Design review: a minibinder for a Microviridae nonstructural protein

This site on a nonstructural protein from Microviridae sp. poses a problem of mixed chemistry. Hydrophobic side chains from helices and strands lie beside acidic loops, so a binder has to cover a greasy surface while leaving nearby polar groups with water or a partner. The structures and effects described here are all model predictions, untested by experiment.

Target sequence: MKNVYVIRDEVSGECGDFFCLPSDAVLSRSLASTVAMVDDVEILARMRDSVVYQIAVTGESDSGLPYIEMLPAPRLAFRVSNSFSLSKEAKSDA

Starting binder, 94 residues: SDEELLEEYKRKFEEYAAELKRVGKENKAASERIYQKLPSLYLQAIALRARSKSLAPKVKKLLKRMRKFVKDNFSSAQYISLVLLYSIAKDAMN

Backbone model:
Amino acid sequence: MKNVYVIRDEVSGECGDFFCLPSDAVLSRSLASTVAMVDDVEILARMRDSVVYQIAVTGESDSGLPYIEMLPAPRLAFRVSNSFSLSKEAKSDA
Amino acid sequence: SDEELLEEYKRKFEEYAAELKRVGKENKAASERIYQKLPSLYLQAIALRARSKSLAPKVKKLLKRMRKFVKDNFSSAQYISLVLLYSIAKDAMN
């Protein structure tokens, strides 16, 4: 079972691509690596203004057929700004 | 061969870049269709980099060109999504 995420810039309202990942923690770790890769001050500022939403869950039915189920409302998973602290720890561990 | 794949990926990228120049960024539907081709090509290049130590520097250069192309021609949210895709793909391969 996986979650469908999107990152939304809360200032512009722009959304990025959808990502299907097992958990908030997995996405948060990858996002910390992403923050470490970005050296553009304007992009980093937009990332600080961004929120990660979960919009759906995915899985397989009892018959083994894939499905996706939209949440009744998007769940605020975490703020991208949280990943800035994790990016420093990820660099240290690398 | 991996060298032929790299040349194919370069050729496809240059084709997409030329197509965008021809249709113009103001044509949102056409430019969005061009953007939608980039994540798949980007992932294929990432996989090639991981598979071929000898080609890795050349593929890294292509990956940087693709990220710069998206940064220059598409939204900040799309650029951030592409950089995040790299982080996700790298984590999945390890």

The starting binder meets the target mainly through helix 4, with further contacts from helices 2 and 3. Each step makes one mutation in the best design so far and is judged against that design.

With S81A, in helix 4, the modelled complex seems far more loosely bound. The serine hydrogen-bonds to the backbone of target D17 and rests against D17 and F19, whereas alanine only grazes D17. Binder Y35 also loses its packing against target D17, and binder L85 and I88 come away from target F19. The hydroxyl may therefore position a whole patch of the interface.

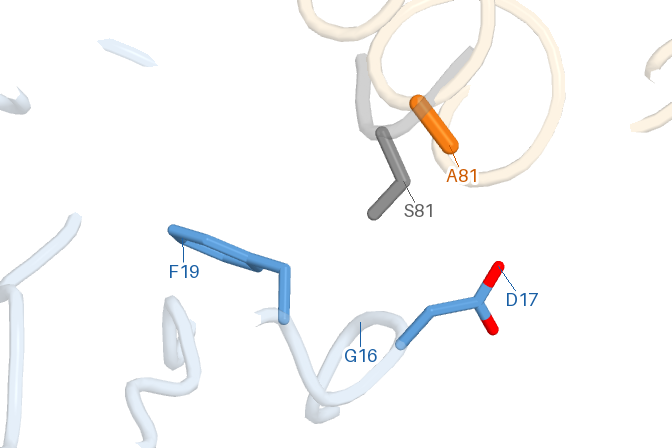
S81A, with the old side chain in gray, the new one in orange, and target G16, D17 and F19 in blue. Throughout, dashed lines are the polar contacts of just the one model drawn; the text goes by what most predictions agree on, which may be fewer bonds.

When it comes to L84Y, predicted binding gets much worse. The leucine, midway along helix 4, sits among target F19, L27, S30, L31 and T34. With tyrosine the binder cannot be placed reliably, so the new contacts are unknown, but a larger, polar-tipped ring probably does not fit this mostly hydrophobic space.

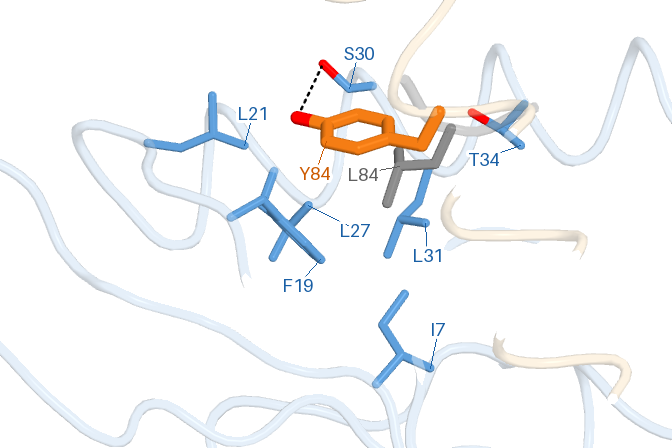
L84Y among target F19, L27, S30, L31 and T34.

Once S76P is made, binding is expected to increase, and the mutation is carried forward. At the start of helix 4, proline gives up the serine's hydrogen bond to target R46 but still lies against that residue. The contacts alone do not explain the gain. Proline often suits the first turn of a helix, where it may steady the backbone.

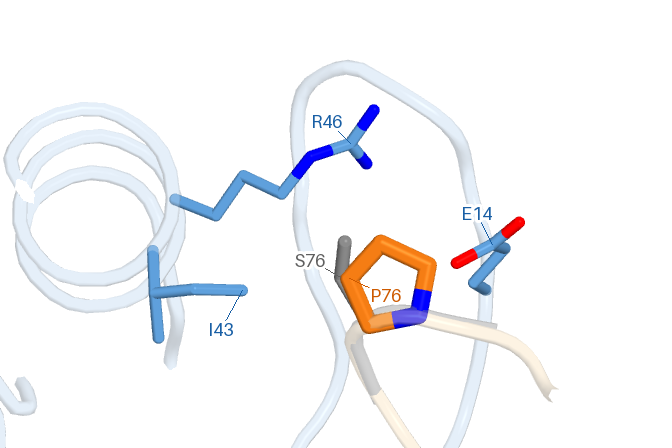
S76P with target E14, I43 and R46.

With I80M, the predicted complex seems more loosely bound. In helix 4, isoleucine touches target I43 and M47; methionine keeps M47 but trades I43 for I7. Both are hydrophobic, which suggests that the compact, branched shape of isoleucine fits better here.

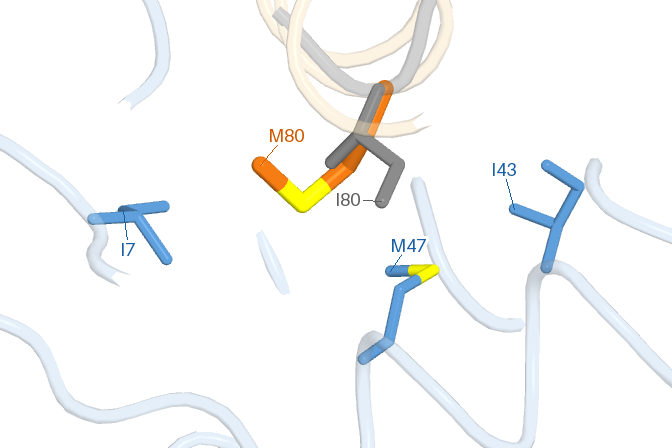
I80M with target I7, I43 and M47.

For K90T, predicted binding stays where it was. Neither side chain holds a steady target contact from this position late in helix 4, consistent with the lack of change. The lysine stays.

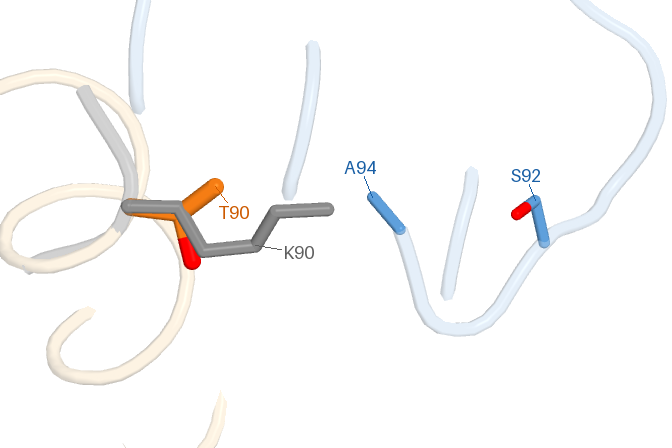
K90T with target S92 and A94.

Once K71N is introduced in helix 3, binding is expected to decrease. The lysine forms a salt bridge with target D40, while the shorter, neutral asparagine only brushes D40 and I43. Binder P76 gains a contact with target I43, apparently too little to replace the charge pair.

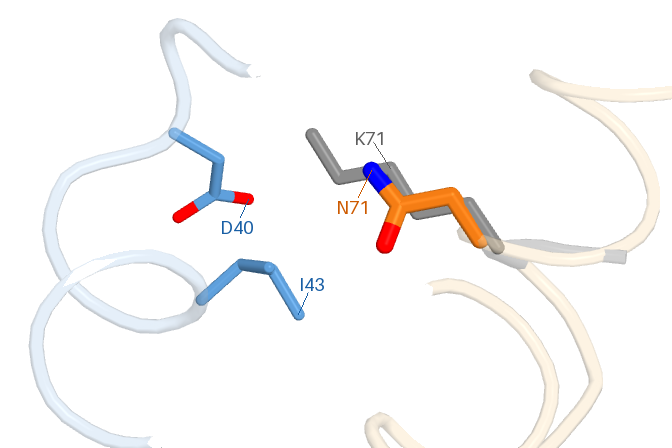
K71N with target D40 and I43.

With R49A, the modelled complex seems just as tightly bound. This helix 2 arginine scarcely reaches D93 and A94 at the target's C-terminus, and alanine has no lasting contact, so there is probably little to lose. The mutation is not kept.

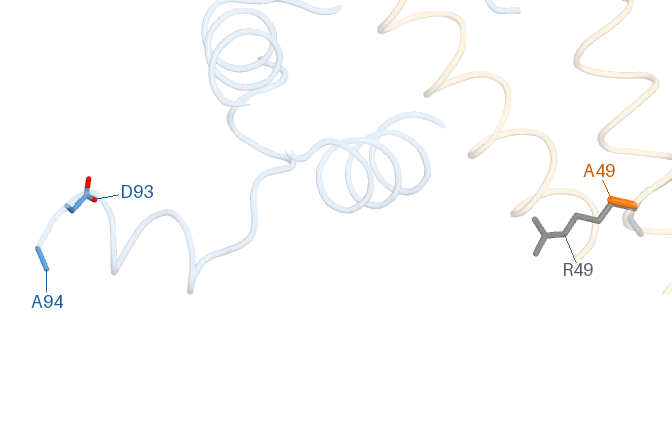
R49A with target D93 and A94.

When it comes to A77M, predicted binding gets better, and the best design so far becomes S76P/A77M. Alanine, early in helix 4, only skims target E14, C15 and G16. Methionine settles against E14 and C15 and extends to the target's strand residues I7 and D9. Its long, uncharged side chain appears to fill space that alanine leaves empty.

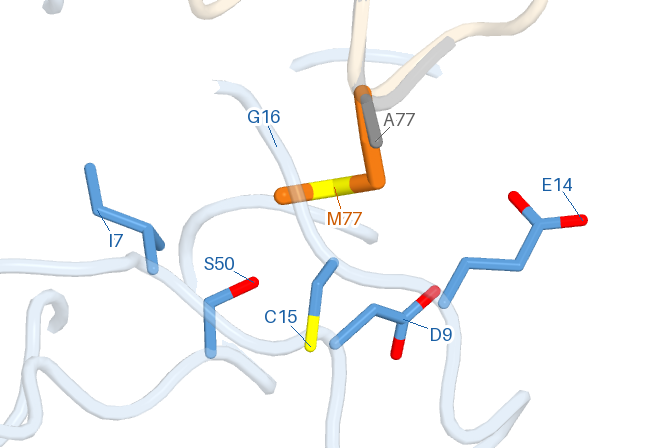
A77M with target I7, D9, E14, C15 and G16.

In the K60Y variant, binding is expected to stay level, and the lysine is retained. Tyrosine at this helix 3 position loses both a salt bridge to target D93 and contact with A94. Chain ends are often mobile, which may make this charge pair worth less than the one at target D40.

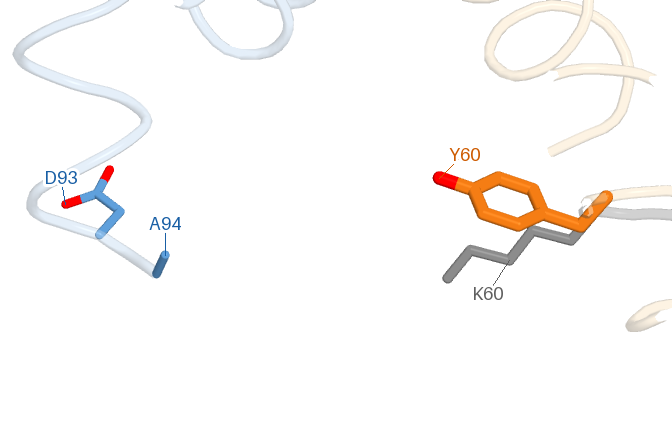
K60Y with target D93 and A94.

With L84A, the predicted complex seems about as tightly bound, and the leucine stays. Alanine keeps only faint contact with target F19, L31 and T34, and binder S81 no longer touches target F19. Meanwhile, binder I88 reaches target L27 and binder K90 pairs with target D93, which may compensate. Set beside L84Y, this suggests that the position tolerates a small side chain much better than an oversized one.

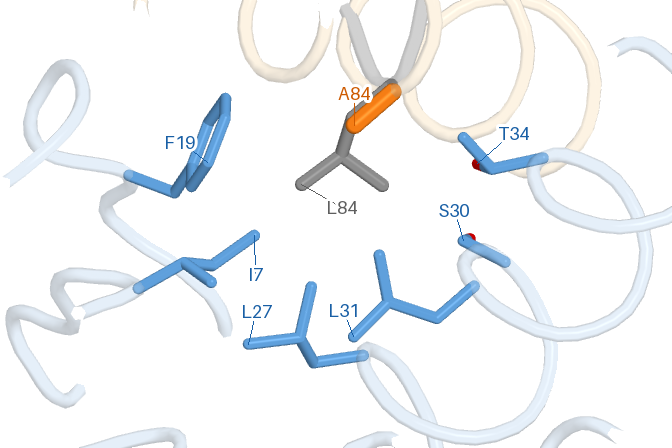
L84A among target F19, L27, S30, L31 and T34.

For I88S, predicted binding gets worse. The helix 4 isoleucine covers target F19 and L21, but serine makes only glancing contact with L21 and S30. Binder S81 and L85 also lose touch with target F19. A small polar group seems a poor cover for this hydrophobic patch.

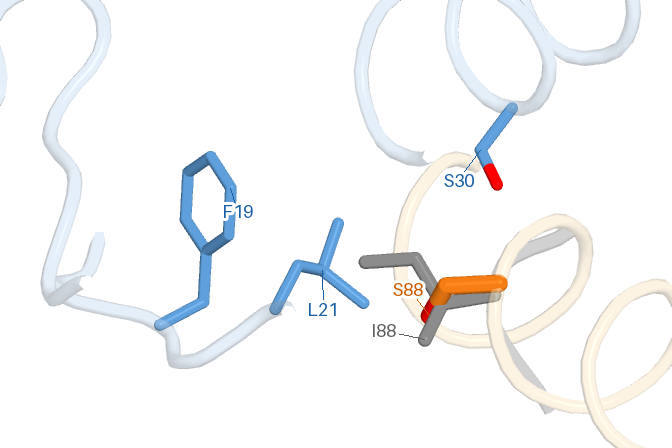
I88S with target F19, L21 and S30.

Once Y35N is made in helix 2, binding is expected to decrease. Tyrosine both lies against target D17 and hydrogen-bonds to it, and asparagine, presumably too short, does neither. A new hydrogen bond from binder Q78 to target D17 and a salt bridge from binder K90 to target D93 do not appear to make up the loss.

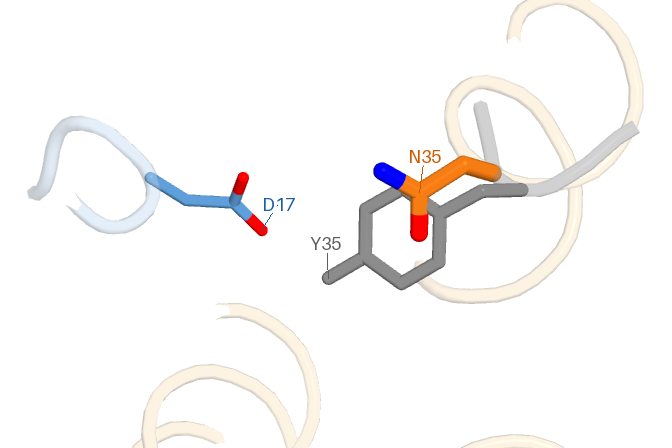
Y35N with target D17.

With L5A, the modelled complex seems as tightly bound as before. Neither residue at this helix 1 position engages the target, and the mutation is not carried forward.

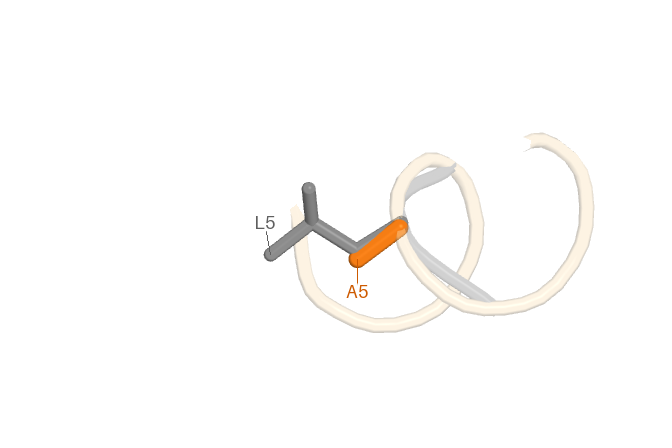
L5A, with no target residue near enough to be drawn.

When it comes to S81T, predicted binding gets far worse. Threonine still touches target D17 but loses the hydrogen bond to its backbone, and binder positions 81, 85 and 88 all lose contact with target F19. The added methyl group may keep the hydroxyl from lining up. Together with S81A, this points to a need for both the hydroxyl and the small size of serine.

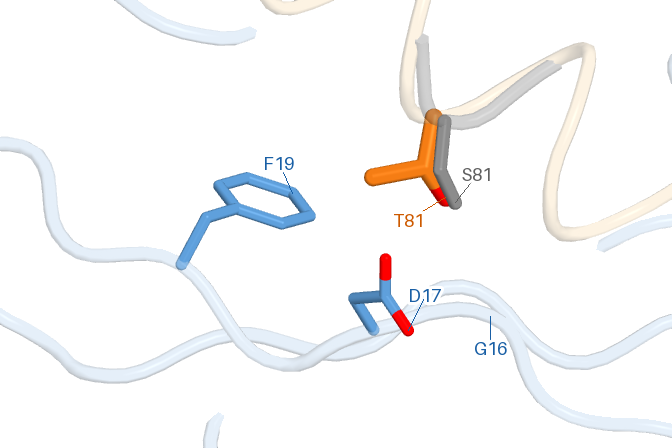
S81T with target G16, D17 and F19.

In the M77D variant, binding is expected to decrease. Aspartate keeps contact with target C15 and gains a salt bridge to target R46, but it gives up I7 and D9 and brings a negative charge close to E14. Lost packing and repulsion probably outweigh the new pair.

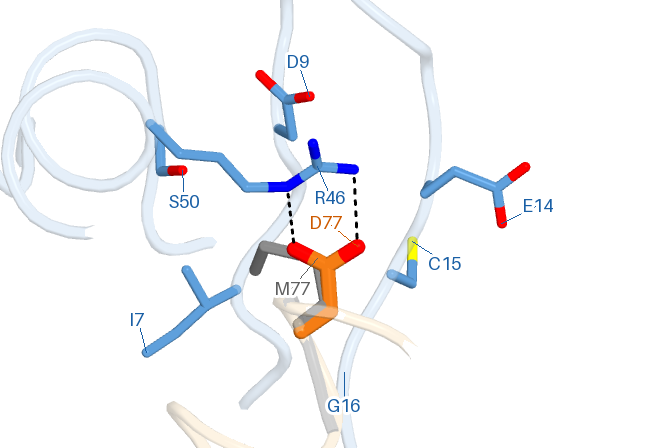
M77D with target I7, D9, E14, C15 and R46.

With S87P, the predicted complex seems more tightly bound, and the mutation is kept. Serine touches target S30 and hydrogen-bonds to T34, while proline rests against S30 and S33. Binder D91 loses its hydrogen bond to target S30. At the target's tail, binder R49 gains contact with A94, binder K60 with D93, and binder R67 hydrogen-bonds to the A94 backbone. Proline usually disturbs a helix, so it may reshape the end of helix 4 in a way that fits this surface, though the cause is uncertain.

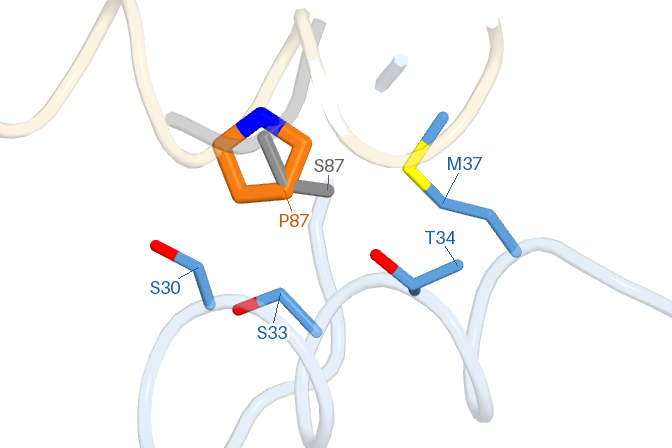
S87P with target S30, S33, T34 and M37.

The best design overall is S76P/A77M/S87P. It is predicted to bind far better than the starting binder, and its interface is modelled with confidence.

Final sequence: SDEELLEEYKRKFEEYAAELKRVGKENKAASERIYQKLPSLYLQAIALRARSKSLAPKVKKLLKRMRKFVKDNFSPMQYISLVLLYPIAKDAMN

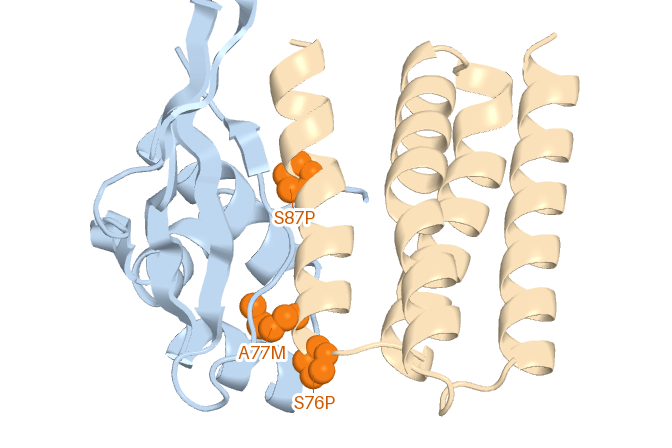
The final complex, with the target in pale blue, the binder in pale orange, and the side chains of S76P/A77M/S87P as orange spheres.

The predictions favor a binder that lays helix 4 across the target's hydrophobic surface and secures it with a few well-placed polar contacts. Target D17 is best met by serine at binder position 81 and tyrosine at 35, and target D40 by lysine at 71. Isoleucine suits position 80, against target I43 and M47, and position 88, against target F19 and L21. Methionine at 77 supplies an uncharged reach toward target I7, and proline is preferred to serine at both 76 and 87.

Binder position 84 accepts leucine or alanine, and the mutations tried at 5, 49, 60 and 90 make little predicted difference, although all precede S87P and its added contacts with the target's tail. The predictions argue most strongly against replacing binder S81, even with threonine, and against tyrosine at 84. They also disfavor a negative charge at 77, methionine at 80, and short polar side chains at 35, 71 and 88.